Researcher: The target is an RNA polymerase sigma-70 region 2 domain-containing protein from Eubacteriales.

Target sequence: MLKEKVARAIRQLKKGKTEYFDEIYDLTRASVYYVIHGVLKDNYLVEDAMQETYVAFLNSIAKIDDEQNPLSYLLQIAKNKALDEARRMTRAAGANIDDVEIATSDVTVSDLPLLEHARQNLSDDEFRILELTTIYGYRRVEVAKMLGEPISTINWKYNKIIKKVKTFYGEVYNEK

Starting antibody Fv, numbered sequentially along each chain: VH: QVQLQQSGAELVKPGASVKLSCKASGYSFTDRIMNWVRQRPEQGLEWIGWILPAPGDAQYNEKFKGKATLTTDTSSSTAYMQLSRLTSEDSAVYFCARDRSPGSMAYWGQGTLVTVSA VL: DIVMTQSPATLSVTPGDRVSLSCRASQSTKNPVHWYQQKSHESPRLLIKYAKFLESGIPSRFSGSGSGSDFTLSINSVEPEDVGVYYCQNSKGSALTFGAGTKLELK

Structure prediction before any mutation:
Amino acid sequence: MLKEKVARAIRQLKKGKTEYFDEIYDLTRASVYYVIHGVLKDNYLVEDAMQETYVAFLNSIAKIDDEQNPLSYLLQIAKNKALDEARRMTRAAGANIDDVEIATSDVTVSDLPLLEHARQNLSDDEFRILELTTIYGYRRVEVAKMLGEPISTINWKYNKIIKKVKTFYGEVYNEK
Amino acid sequence: QVQLQQSGAELVKPGASVKLSCKASGYSFTDRIMNWVRQRPEQGLEWIGWILPAPGDAQYNEKFKGKATLTTDTSSSTAYMQLSRLTSEDSAVYFCARDRSPGSMAYWGQGTLVTVSA
Amino acid sequence: DIVMTQSPATLSVTPGDRVSLSCRASQSTKNPVHWYQQKSHESPRLLIKYAKFLESGIPSRFSGSGSGSDFTLSINSVEPEDVGVYYCQNSKGSALTFGAGTKLELK
């Protein structure tokens, strides 16, 4: 659904209908923010990296294959921009790049607090499957291929993860 | 539709503080940063800072650190700017403005005139 | 902070003219430059984002170009309602900065 909406908006933008950039931004900003915020602590660095992400995306718009997973392409740009900024910060501070820890933050965006809670409470393998399906929009058959696991194994893990995420939903939104 | 409604004009004395408000509607208030911009009489635009309503982190133009304090009330979808130790140099129109995409300001409040007069 | 220098300060034009407004950044910005129009007694209006992308609802006579440190707003056929002050704005880095503005007037 999100993947198809983004692909349709990209096709319109390629035709020169520049108003469709606003639709792409509205559809994707939360996912882009989530990916970048998983790397960078400072909100102004996050906003700068978001800006660089969309500039890079727009400059490459003609080359984007809208029949592939263009949301994944956008999010890969986002991750790369955030990592580039993190590396610049560690070099400026004199720290070893290999010692850079990906930080999590207490920053809440209304559609991301569940994902941050899941990041804290799922194993790395579980969170990777959730990330690939929910943030990057891959189908489970694609995830099975990417991870080198049988589709039946991915389906079983996915169902277990979704049950945990439903529990997290209560924990995140019922604290009142 | 996105609307930003700012509080009414303020007439204050030097040395006082004022708290300006910007009430947002038509979108999820916590999803977007809110900018504040100053325009002094017959002058251009100056960026004051921005705030991310949740968790309330703000970034300031160095010129306005110590002068401006940005806060929000997410339950009322309202952004606030407190200006302290006012002087005649602070007499201006103050805008709130929300992004449409990172770095740009697509939605603007109507502005609040602050006049600092002895 | 990146200083944005706009020229000219005032531009007098006849309706139908093609005009170009210049904005120079003190450092390369890699295109996070935006353009605004402010008419008398109004709030600023976003025209162009990221140097060249037209904001929704803005007439197609407006266009933006440039990269690095030199940016241009063009109006290909000025109309009387285009009178106002035009600002460029940089969003690279931790501080957002505006140019001093170019006043567009009819004469």

Modeller: All structures and binding effects here are computed, and would need experiments to confirm them.

Researcher: What does H:G103F do in CDR-H3, with H: marking the heavy chain, L: the light chain and no prefix the target?

Modeller: It is predicted to bind more tightly and becomes the best design so far. Glycine only grazes Q51, whereas phenylalanine lies against E47 and Q51. The ring probably fills unused space, outweighing losses elsewhere such as the salt bridge from H:R32 to D26.

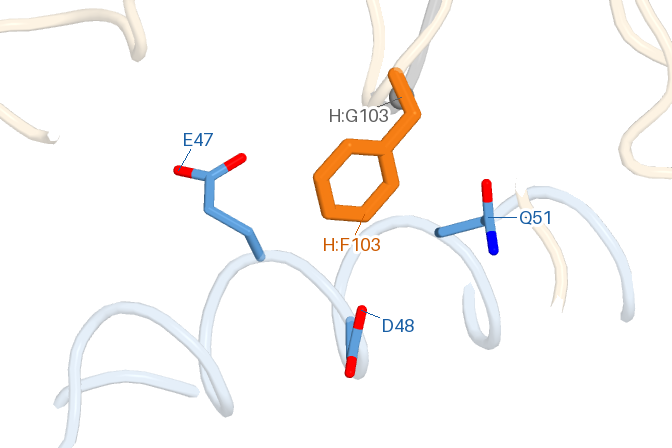
H:G103F beside E47, D48 and Q51, with the old residue gray, the new one orange and target residues blue. In every panel, a dashed line is a polar contact in that particular model; the discussion ignores those that don't recur across predictions.

Researcher: And H:F103N at the same position?

Modeller: Predicted affinity decreases sharply. The variant has no reliable binding pose, so its contacts are unknown, but a small amide presumably cannot replace the ring's broad surface against E47 and Q51. H:F103 stays.

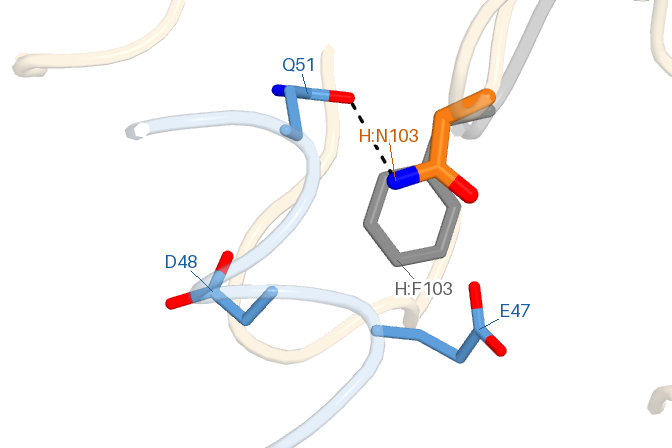
H:F103N with target residues E47, D48 and Q51.

Researcher: What about L:K30S in CDR-L1?

Modeller: Predicted binding is essentially unchanged, and lysine is kept. Both side chains merely skim V55 and N59, so there seems to be little to lose.

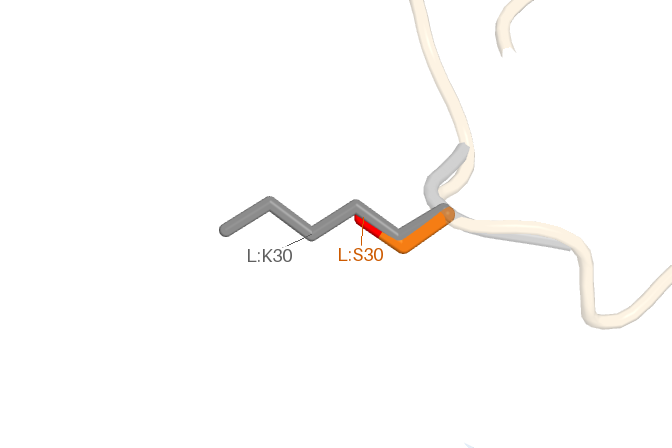
L:K30S, with no target residue near enough to be drawn.

Researcher: How does H:P102F in CDR-H3 fare?

Modeller: It comes out far behind in the prediction. Proline nestles against Y25, M50 and Q51, while the phenylalanine variant cannot be placed with confidence. The larger ring may not fit, or the loop may need proline's rigidity.

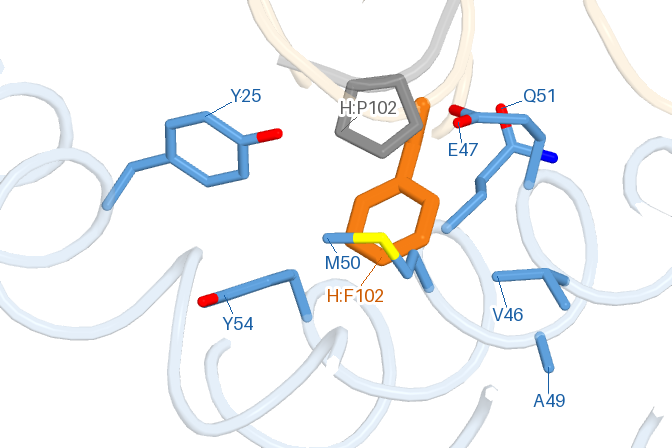
H:P102F laid onto the earlier design's pose, among residues including Y25, M50, Q51 and Y54.

Researcher: What happens with H:R32W + L:G93F, in CDR-H1 and CDR-L3?

Modeller: The predicted effect is neutral, and neither is kept. Tryptophan retains arginine's contact with R29, removes their like-charge pairing and reaches Y25. L:F93 makes a backbone hydrogen bond to D48 where glycine had no steady partner. However, H:R100 loses its backbone bond to Y25, so gains and losses may cancel.

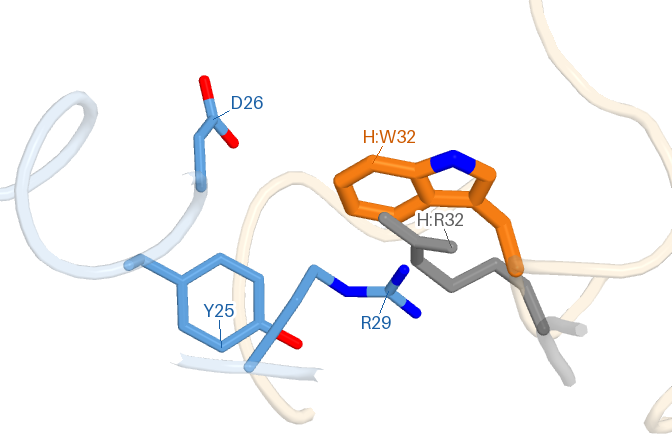
H:R32W beside Y25, D26 and R29.

Researcher: And H:P102R + L:E55L, in CDR-H3 and CDR-L2?

Modeller: This variant is predicted to bind much more weakly, and no dependable pose emerges. It removes both the snugly seated proline and a glutamate near D22. Losing proline is a plausible cause, given H:P102F, but either mutation could contribute.

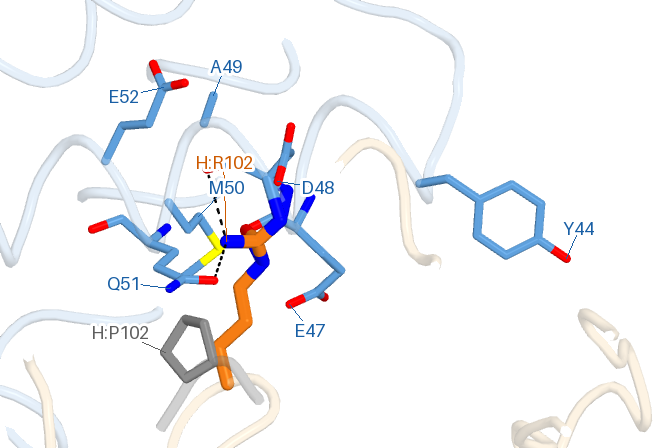
H:P102R with nearby target residues including E47, M50 and Q51.

Researcher: What does L:F53L in CDR-L2 do?

Modeller: Predicted affinity increases, making this the best design so far. Leucine keeps phenylalanine's contacts with T18, F21 and L58 but gives up L13, and H:R32 regains its salt bridge to D26. A smaller side chain may settle more comfortably on this largely hydrophobic patch.

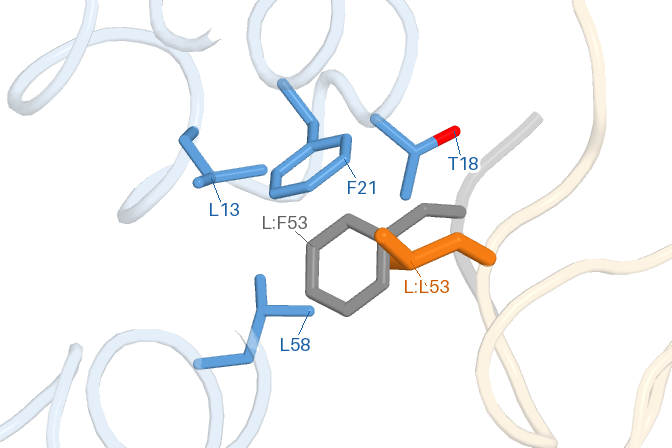
L:F53L with L13, T18, F21 and L58.

Researcher: How about L:N31L in CDR-L1?

Modeller: The predicted effect is negative. Leucine preserves asparagine's contact with Q51 and adds E52, while H:Q59 loses touch with Y44. A greasy group probably suits these polar neighbours less well than an amide does.

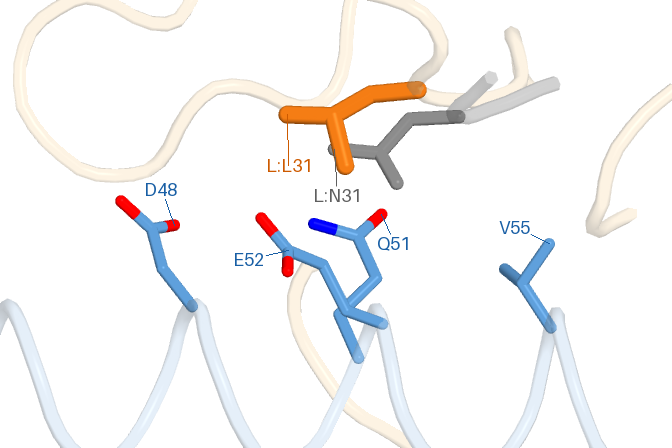
L:N31L near D48, Q51, E52 and V55.

Researcher: And H:D57I in CDR-H2?

Modeller: Predicted affinity decreases greatly, and the pose becomes uncertain. Aspartate hydrogen-bonds to N43, which isoleucine's side chain cannot do, so this link may help anchor the loop.

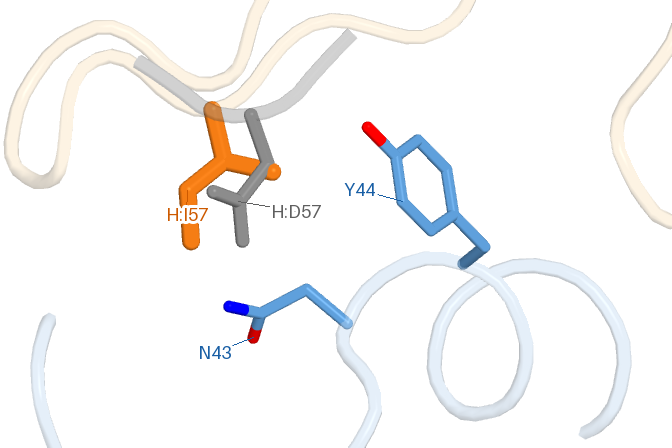
H:D57I beside N43 and Y44.

Researcher: What comes of H:L52K + L:G93E, in CDR-H2 and CDR-L3?

Modeller: The pair comes out ahead in the prediction, and both join the best design so far. Like leucine, lysine rests against N43, but it adds a hydrogen bond to Y33 and a salt bridge to E47. Where glycine only brushed Y44, L:E93 bonds through its backbone to D48, and neighbouring L:S94 gains a hydrogen bond to the D48 backbone. A positive charge plausibly suits this acidic stretch, though the credit cannot be divided between the mutations.

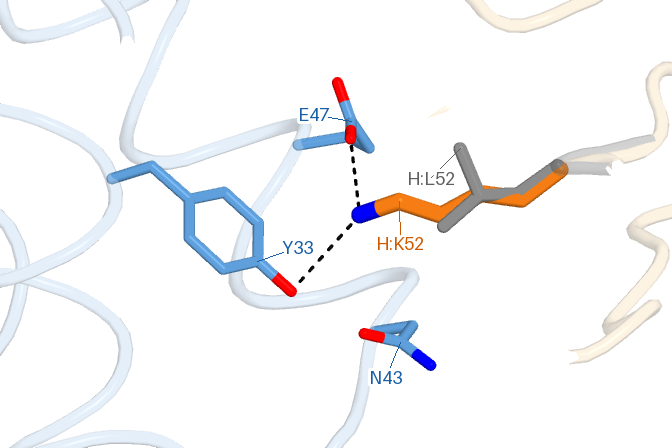
H:L52K with Y33, N43 and E47, the old binder laid onto the new pose.

Researcher: What does H:I33N in CDR-H1 change?

Modeller: It comes out level in the prediction, so isoleucine stays. Asparagine turns a marginal contact with E47 into a hydrogen bond, and H:D31 gains a salt bridge to R29. Meanwhile L:E93 and L:S94 lose their bonds to D48, perhaps offsetting the gains.

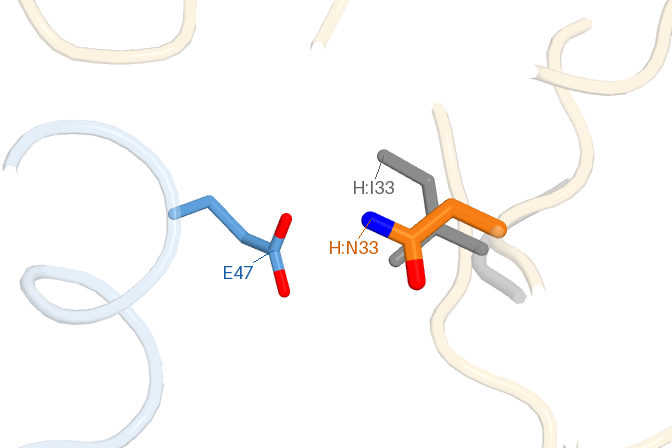
H:I33N next to E47.

Researcher: And L:L53F + L:S91T, in CDR-L2 and CDR-L3?

Modeller: Together they are predicted to bind more weakly. The restored phenylalanine touches T18 and L58 but misses F21. Threonine keeps serine's hydrogen bond to Q51 and adds one through its backbone, yet the loop loses bonds to Y44 and D48. This fits the earlier preference for L:L53, although threonine may share the blame.

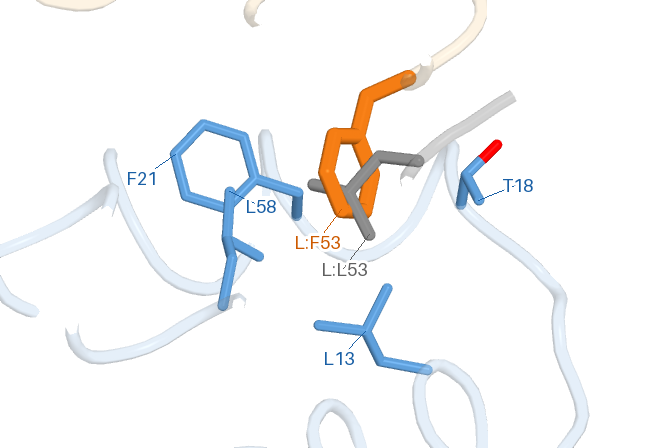
L:L53F with L13, T18, F21 and L58.

Researcher: How does H:S28Q + H:R100N, in CDR-H1 and CDR-H3, compare?

Modeller: Predicted affinity stays about the same, and neither is carried forward. Neither H:S28 nor H:Q28 engages the target steadily. H:N100 replaces arginine's salt bridges to D22 and D26 with a hydrogen bond to D22, suggesting that a neutral polar contact can suffice.

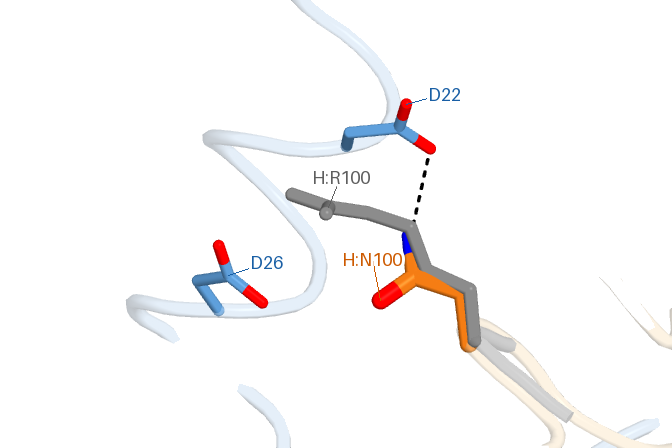
H:R100N beside D22 and D26.

Researcher: What about L:E93V in CDR-L3?

Modeller: It comes out behind in the prediction. Valine keeps the backbone bond to D48 and presses against Y44, E47 and D48, but L:S94 loses its hydrogen bond to Y44 and H:P102 its contact with M50. The branched side chain may disturb how the loops sit, despite touching more of the target.

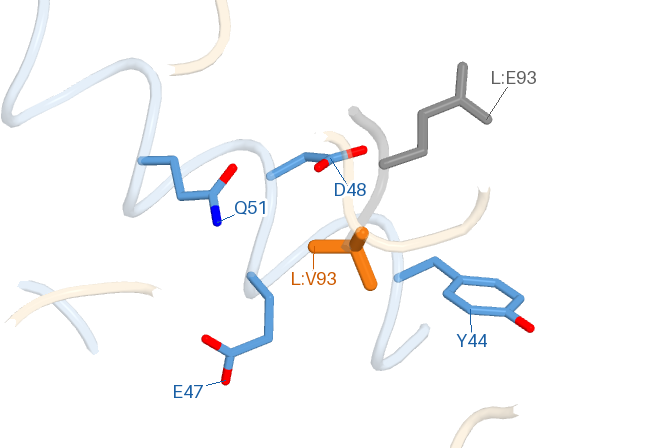
L:E93V with Y44, E47, D48 and Q51, the old binder laid onto the new pose.

Researcher: And L:P32V in CDR-L1?

Modeller: The prediction shows no real change, so proline remains. Valine keeps the V55 contact and picks up Q51 as L:N31 lets go of it, which looks like an even trade.

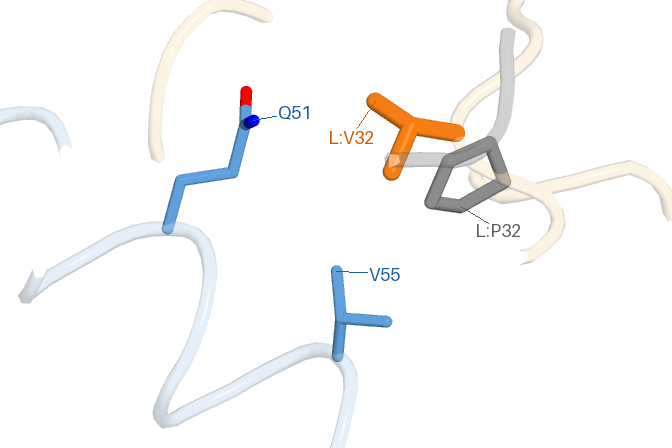
L:P32V beside Q51 and V55.

Researcher: What happens with H:K52E + H:R100F, in CDR-H2 and CDR-H3?

Modeller: The predicted effect is strongly negative, and the pose shifts. Glutamate loses lysine's links to Y33 and N43 and faces E47 with a like charge. Phenylalanine lies across D22, Y25 and D26 without arginine's salt bridges. Both repulsion and a nonpolar ring covering acidic groups could hurt, and this variant cannot separate them.

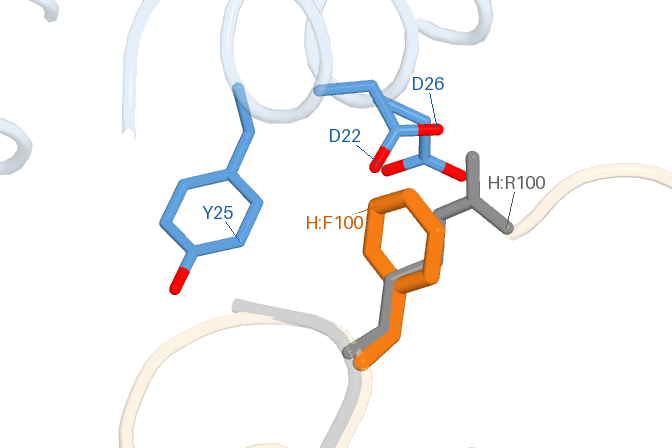
H:R100F with D22, Y25 and D26.

Researcher: How does L:E55Q in CDR-L2 fare?

Modeller: It is predicted to bind far more weakly, so glutamate stays. Glutamine hardly reaches D22, and removing glutamate's like charge there might have been expected to help. Contacts from H:W50 to E47 and H:P102 to M50 disappear, and acidic H:D99 now lies near D22, hinting at a wider rearrangement. The local contacts do not explain so large a loss.

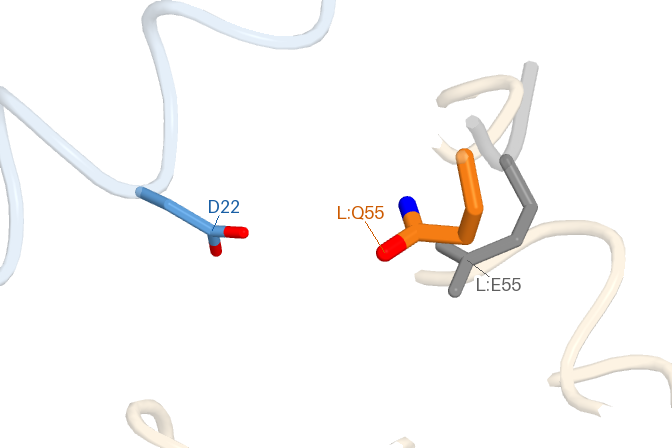
L:E55Q next to D22.

Researcher: Which design is best overall?

Modeller: The one carrying H:L52K + H:G103F + L:F53L + L:G93E. It is predicted to bind much more tightly than the starting antibody, with moderate confidence in its modelled interface.

Its sequence is: VH: QVQLQQSGAELVKPGASVKLSCKASGYSFTDRIMNWVRQRPEQGLEWIGWIKPAPGDAQYNEKFKGKATLTTDTSSSTAYMQLSRLTSEDSAVYFCARDRSPFSMAYWGQGTLVTVSA VL: DIVMTQSPATLSVTPGDRVSLSCRASQSTKNPVHWYQQKSHESPRLLIKYAKLLESGIPSRFSGSGSGSDFTLSINSVEPEDVGVYYCQNSKESALTFGAGTKLELK

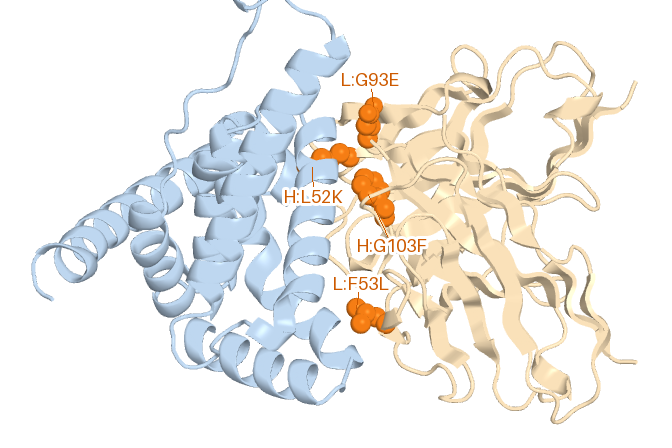
The whole final complex, with the target pale blue, the binder pale orange and side chains that differ from the start as orange spheres.

Researcher: What does this target want from a binder?

Modeller: The predictions favor a closely fitted CDR-H3, with compact H:P102 against Y25, M50 and Q51 and aromatic H:F103 over E47 and Q51. The hydrophobic patch around F21 and L58 takes L:Y50 and L:L53, with leucine preferred to phenylalanine at the latter position.

Around these they favor polar partners: H:D57 for N43, and H:R100 or possibly a neutral amide for D22. Positive H:K52, reaching Y33 and E47, is favored as a pair with L:E93, whose backbone meets D48. H:W50 covers Y44 and E47, though no variant tests it.

They argue against bulky replacements for H:P102, a small amide in place of H:F103, hydrophobic replacements for H:D57, L:N31 or L:E93, and an acid facing E47 combined with a ring over D22 and D26. They also favor keeping L:E55 despite its apparent charge clash. Extra contacts alone do not reliably raise predicted affinity, especially when neighbouring loops lose theirs.